The binder covers an exposed loop, a short strand and parts of two helices on a CRM domain-containing protein from Sulfolobaceae.

Target sequence: MYSQEIKDLIKKTRAERADIRIGKYGVTEGMINEIKRRLNEHKVVKVKIGIKEIDDRKEFAKRVAEMVGAKLIEVRGYTFILAKIDSDR

The starting binder, an antibody Fv: VH: EVQLVESGGGLVQPGRSLRLSCTASGFTFSKYSMSWVRQAPGKGLEWVAEIFYDLFGIHTEYAESVKGRFTISRDDSKSIVYLQMNSLRTEDTALYYCTRIDVKFDPSRGYDIHWMGVWGKGTTVTVSS VL: DIQMTQSPSSVSASVGDRVTITCRASQSVENEVNWYQQKPGKAPKLLIYAASNLQSGVPSRFSGSGSGTDFTLTISSLQPEDFASYFCQQDYSYVDTFGGGTKVEME

Here is the predicted structure of the unmutated complex.
């Protein structure tokens, strides 16, 4: 369950442009590290899928969430939202 | 030092096949995307194909003019990238360059930037009856 | 595909001249334009990446500018070794495209 702070961040993030774009060279180590950094600082990150040949966008987003250690909040078209997992709570 | 050396070019008749090789040295080959760019005599540069690696696997892309006829592949154990060229046409006549794609994530823009940072000397393919 | 319209196709210039080369993309490519130099009989060499970043080892007389659709490569004071062909490249889309090239020749 999300705190009210996280719910408010998700609502705000849903209306904004993506923070990160996964481009033609896919999921690189630098991209993963930056997503992790942004999750630590901002708790919620919106990612745009710019890769042209994605058969299952939900599965792709789930794999990215697993690699960065985050909760997959939603997939909408070619974007998805990740939230930081608070393991202490 | 970083080097790319192409080989396998030659004179062939239309409809025949050639395989180009590009041997890489001086860097960790498996960490880099690779591309082929060609230049017809007296003409500009034309991107042909590329093979790149991300954390989910290996991927290829082709120019429309070669799709279905050319296949890019790599052997990371030998640090070689290949271009298999089937059903060659006279318009495939060119100097073929192997290139290394350098990629850097730009945190201020939120996406990767990339360029062809290393080029070989090229190998000539002539398709003529 | 995104077309890159490069101009001029050639320029005659003297050592010391300021040379300006432009590329226009058929749609926005943000800042994802690279510039390459090619001397006769040689492979291309990277000069500028991501519109304005000078590659290591490239003289500071070279500079790049632009974003969106309009991009410029400038050589502030042409040197004898700068007589060559120059190419822009967009790498925004999955299909890379180059401009048609600009040949800089000695007057």

Binder residues carry HC (heavy chain) or LC (light chain), and unprefixed residues belong to the target. Numbering is sequential along each chain. All structures and effects here come from computer prediction, with nothing measured in a lab.

## Variant 1

Problem: What follows from HC D to I at position 54 and HC F to A at position 105?

Solution: The predicted effect is neutral, so the start remains the running best. HC I54 loses a hydrogen bond to the V27 backbone, and HC A105 no longer reaches M31 or E34. The contacts don't explain why this is tolerated.

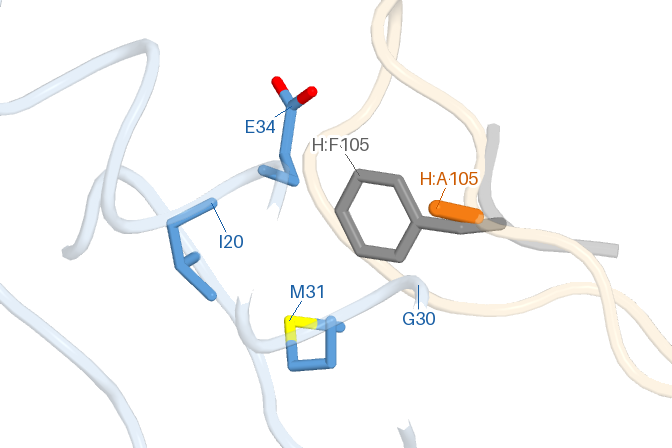
HC F to A at position 105 near G30, M31 and E34, with the old side chain gray, the new orange and target residues blue. Only one of the repeated predictions is pictured each time, with dashes for its possible hydrogen bonds; some don't hold up in repeat predictions, and the text doesn't count them.

## Variant 2

Problem: How does HC F to Y at position 56 fare alongside HC I to W at position 101?

Solution: The pair is predicted to impair binding. Originally, HC F56 nestles among V27, F60, R63, V64 and M67, while HC I101 touches Y25. The variant cannot be placed reliably, so a misplaced hydroxyl or crowding is only conjecture.

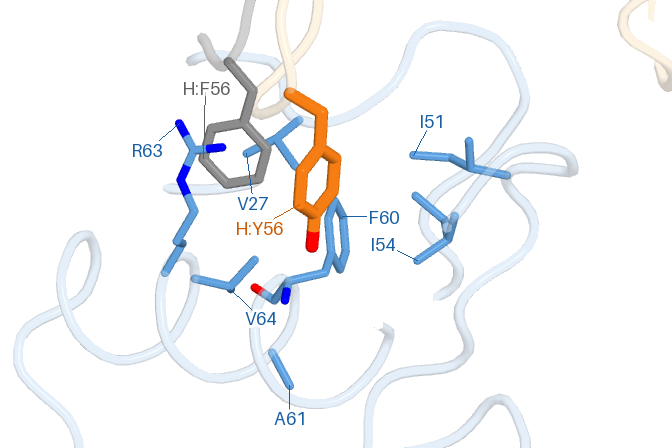
HC F to Y at position 56, overlaid on the earlier pose, near V27, F60 and R63.

## Variant 3

Problem: What about HC F to W at position 56 with LC D to E at position 96?

Solution: The modelled interaction holds steady. Tryptophan covers most of the same hydrophobic patch, and the longer acid keeps the salt bridge to K24, suggesting both preserve the relevant chemistry.

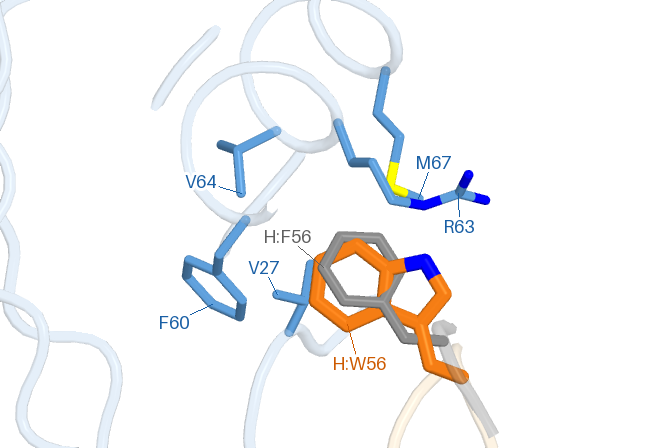
HC F to W at position 56 beside V27, F60, R63 and M67.

## Variant 4

Problem: In CDR-H2, what do HC F to I at position 52 and HC D to N at position 54 do?

Solution: The modelled interaction gets much stronger, making this the running best. HC I52 still rests against Y25, while position 54's hydrogen bond moves from the backbone of V27 to that of Y25. Unlike aspartate, asparagine is neutral and can donate hydrogen bonds, which may suit this loop. Elsewhere, HC F105 reaches I20 and LC E30 pairs with R21. Neither mutation can be credited alone.

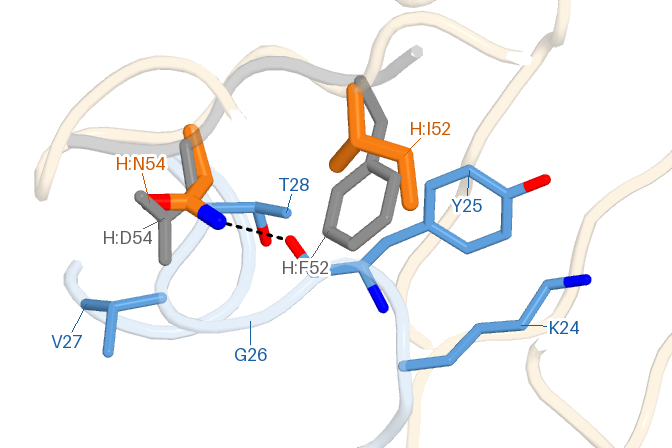
HC F to I at position 52 and D to N at position 54 beside Y25, G26 and V27.

## Variant 5

Problem: What happens with HC I to L at position 52 and LC D to E at position 96?

Solution: The predicted effect is negative. Both residues keep their partners, with HC L52 also touching K24 and LC E96 adding a hydrogen bond to Y25. These gains leave the decline unexplained.

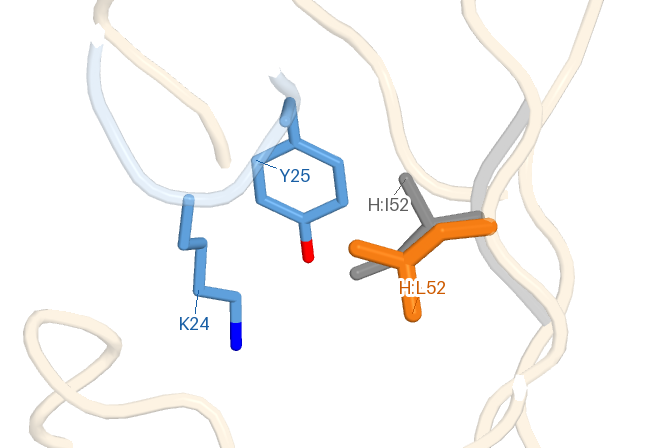
HC I to L at position 52 beside K24 and Y25.

## Variant 6

Problem: How do HC F to V at position 56 and HC F to W at position 105 play out?

Solution: They are predicted to impair binding severely. HC V56 loses F60 and M67, and neighbouring HC L55 loses I32. HC W105 keeps I20, M31 and E34 and adds G30. An underfilled hydrophobic patch is plausible, though tryptophan's bulk may contribute.

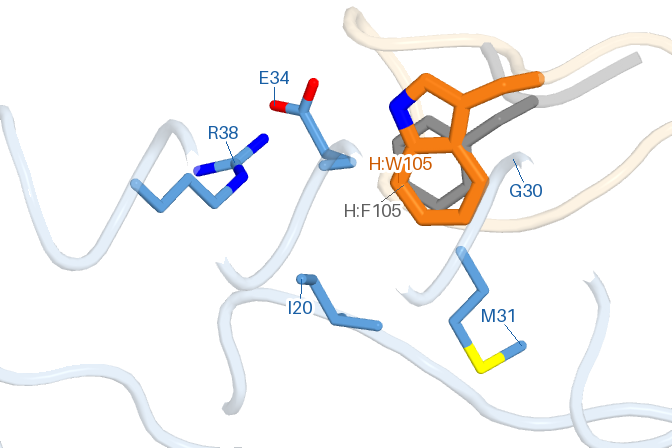
HC F to W at position 105 near I20, G30, M31 and E34.

## Variant 7

Problem: What comes of HC N to Y at position 54 with HC F to N at position 105?

Solution: The modelled interaction gets far weaker. HC Y54 leaves Y25 and G26 for I51, and polar HC N105 trades I20, M31 and E34 for G30. HC L55 also loses its backbone hydrogen bond to V27, suggesting a displaced CDR-H2.

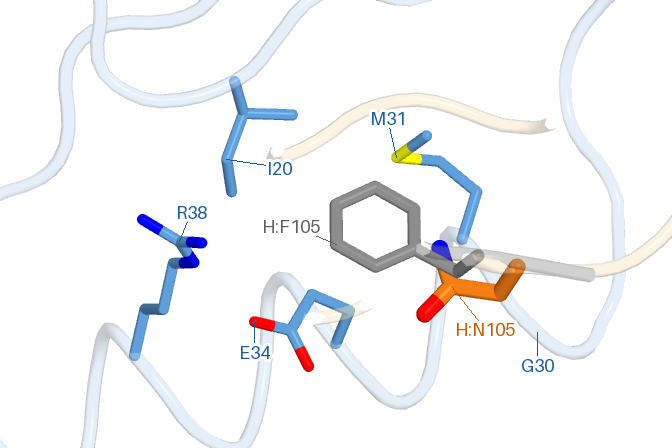
HC F to N at position 105 near I20, G30, M31 and E34.

## Variant 8

Problem: Does HC V to I at position 103, in CDR-H3, matter?

Solution: It is predicted to improve binding and joins the running best. Both side chains touch Y25, but isoleucine's extra carbon may fit more snugly against the ring. LC Y94 also gains contact with K52.

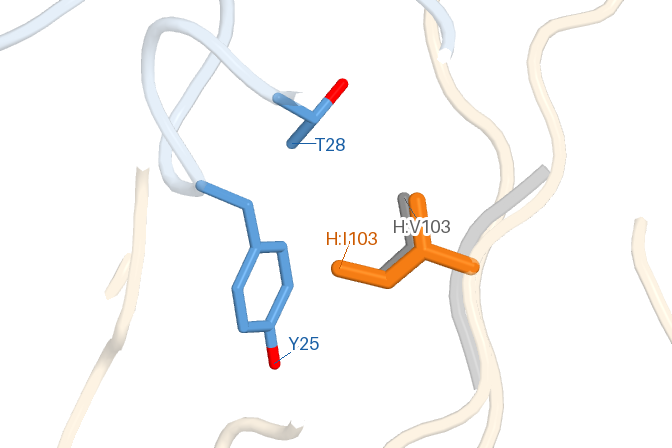
HC V to I at position 103 beside Y25 and T28.

## Variant 9

Problem: What results from HC F to Y at position 56 with HC H to L at position 59?

Solution: The modelled interaction gets weaker. HC Y56 retains F60 but loses V27, R63 and M67, while HC position 59 has no consistent partner before or after. The greasy patch may disfavor a hydroxyl, although that mutation is never tested alone.

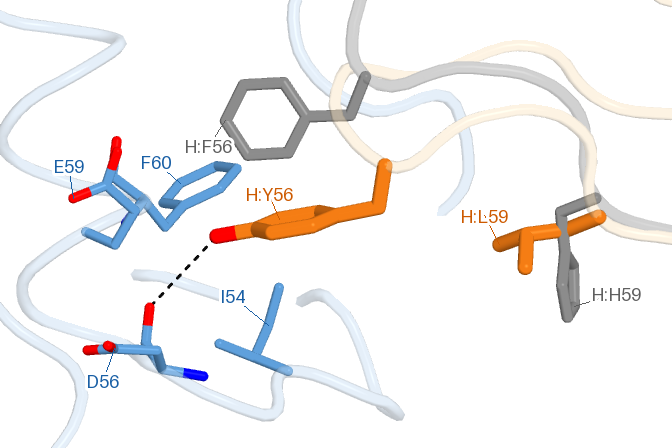
HC F to Y at position 56 and H to L at position 59 near E59 and F60, with the old binder overlaid on the new pose.

## Variant 10

Problem: How about LC E to Y at position 32 and LC Y to I at position 94?

Solution: The predicted effect is positive, and both enter the running best. In CDR-L1, a hydrogen bond to R21 replaces a salt bridge. In CDR-L3, isoleucine only grazes K24, where tyrosine lay against K24 and K52. These contacts neither explain the gain nor single out its source.

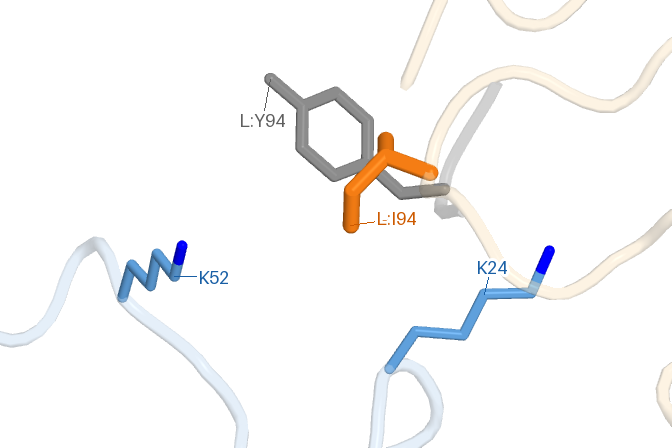
LC Y to I at position 94 near K24 and K52.

## Variant 11

Problem: Where do HC I to Y at position 103 and HC P to S at position 107 lead?

Solution: Together they are predicted to impair binding. HC S107 preserves the backbone hydrogen bond to R38, but HC Y103 shifts from Y25 to T28. Lost ring packing or a loop loosened without proline could be responsible.

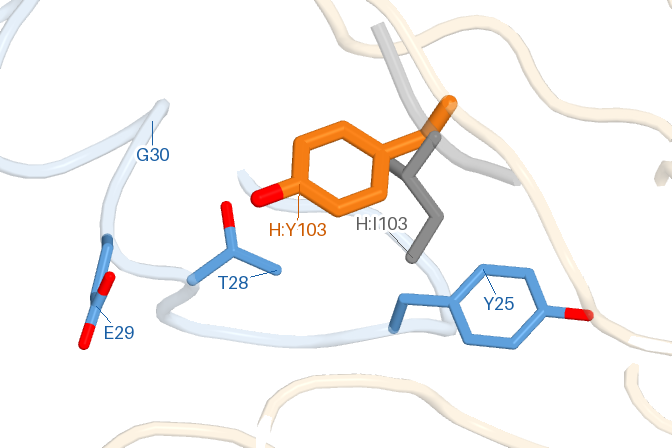
HC I to Y at position 103 near Y25 and T28.

## Variant 12

Problem: What does HC F to L at position 56 do?

Solution: Predicted binding barely changes, and phenylalanine stays. Leucine reaches the same V27, F60, R63 and M67, so hydrophobic reach seems to matter more than aromaticity.

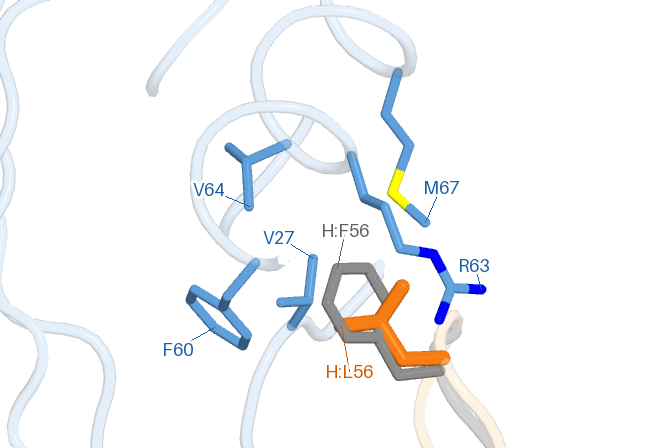
HC F to L at position 56 among V27, F60, R63 and M67.

## Variant 13

Problem: And HC H to Y at position 114, in CDR-H3?

Solution: The predicted effect is neutral, so histidine remains. Either ring lies against Y25. Tyrosine adds K24, perhaps offset by the lost hydrogen bond between LC Y32 and R21.

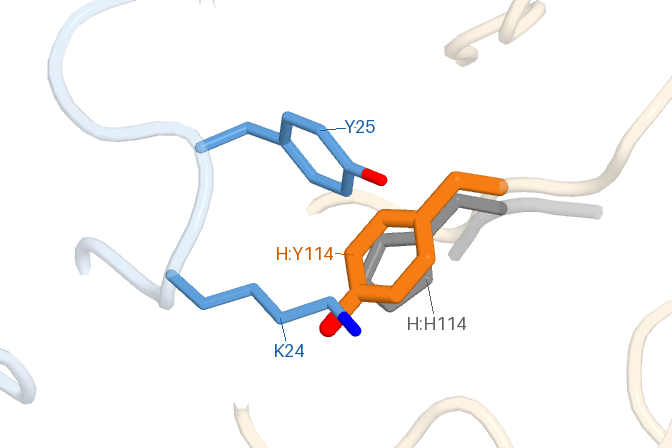
HC H to Y at position 114 beside K24 and Y25.

## Variant 14

Problem: How does HC I to L at position 52 behave alone?

Solution: The modelled interaction is about as strong, and isoleucine is kept. Leucine maintains the Y25 contact, although LC Y32 releases R21. Variant 5's decline may therefore involve its other mutation or its different background.

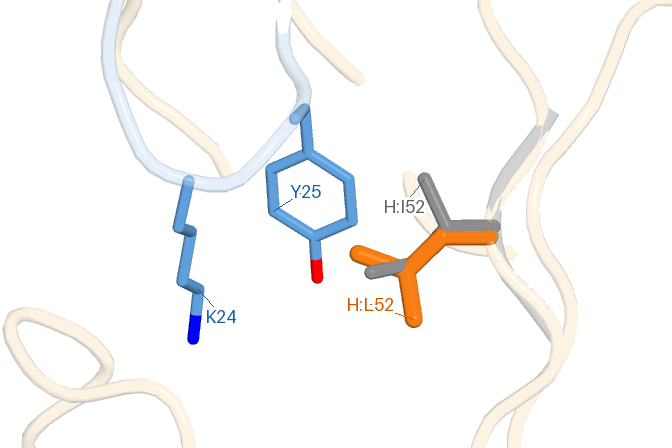
HC I to L at position 52 near K24 and Y25.

## Variant 15

Problem: What is the effect of HC I to R at position 52?

Solution: Little changes in predicted binding, and the running best stands. Arginine keeps Y25 and also touches the like-charged K24. Packing by its long carbon stem may balance the repulsion.

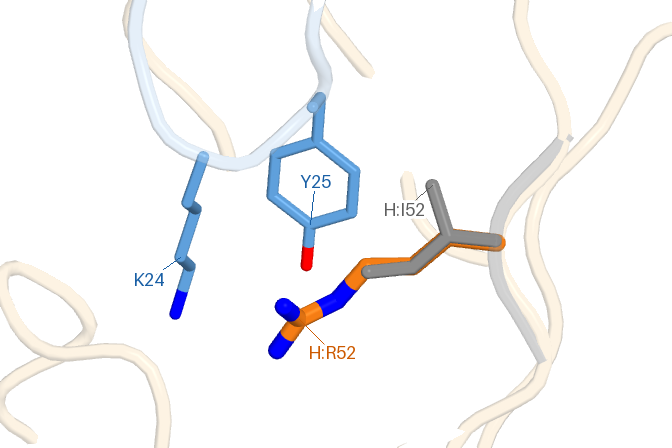
HC I to R at position 52 beside K24 and Y25.

## Variant 16

Problem: What does HC D to Y at position 112 bring to CDR-H3?

Solution: The predicted effect is negative. A hydrogen bond to T28 gives way to broader packing and backbone bonds from G23 through G26. However, LC Y32 loses its bond to R21, and LC D91 and LC S93 lose theirs to K24. Tyrosine appears to gain contacts at the light chain's expense.

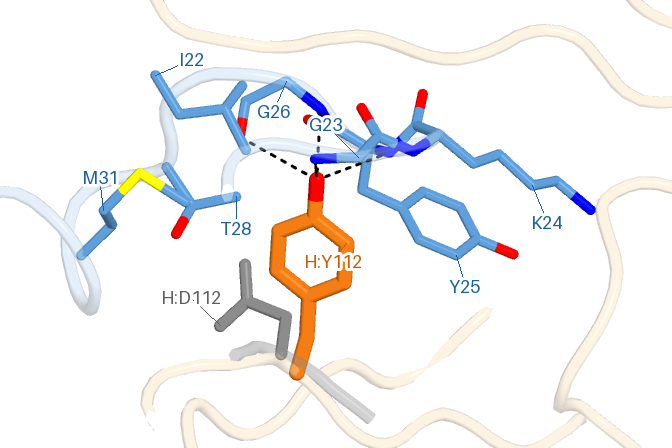
HC D to Y at position 112 near G23, K24, Y25, G26 and T28.

## What the predictions favor

The best design overall is variant 10, predicted to bind far better than the start. It carries HC I52, HC N54, HC I103, LC Y32 and LC I94.

Final sequence: VH: EVQLVESGGGLVQPGRSLRLSCTASGFTFSKYSMSWVRQAPGKGLEWVAEIIYNLFGIHTEYAESVKGRFTISRDDSKSIVYLQMNSLRTEDTALYYCTRIDIKFDPSRGYDIHWMGVWGKGTTVTVSS VL: DIQMTQSPSSVSASVGDRVTITCRASQSVENYVNWYQQKPGKAPKLLIYAASNLQSGVPSRFSGSGSGTDFTLTISSLQPEDFASYFCQQDYSIVDTFGGGTKVEME

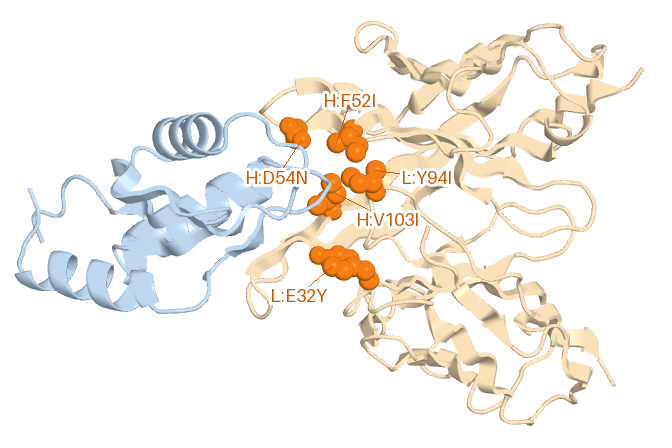
The final complex, with the target pale blue, the binder pale orange and side chains that differ from the start as orange spheres.

The predictions favor enclosing Y25 with aliphatic side chains at HC positions 52, 101 and 103, a ring at HC position 114, and hydrogen bonds from HC E50 and HC N54. HC position 52 also tolerates leucine or arginine.

On the helices, they favor substantial hydrophobic residues: HC L55, HC F105, and phenylalanine, leucine or tryptophan at HC position 56, although alanine at 105 is tolerated in one pairing. The basic R21 and K24 suit acids and hydrogen-bond partners, supplied by LC E30, LC Y32 and LC D96.

The predictions disfavor tyrosine at HC position 112, despite its added contacts. With less certainty, because these mutations come in pairs, they also argue against valine or tyrosine at HC position 56, tyrosine at HC positions 54 and 103, and asparagine at HC position 105.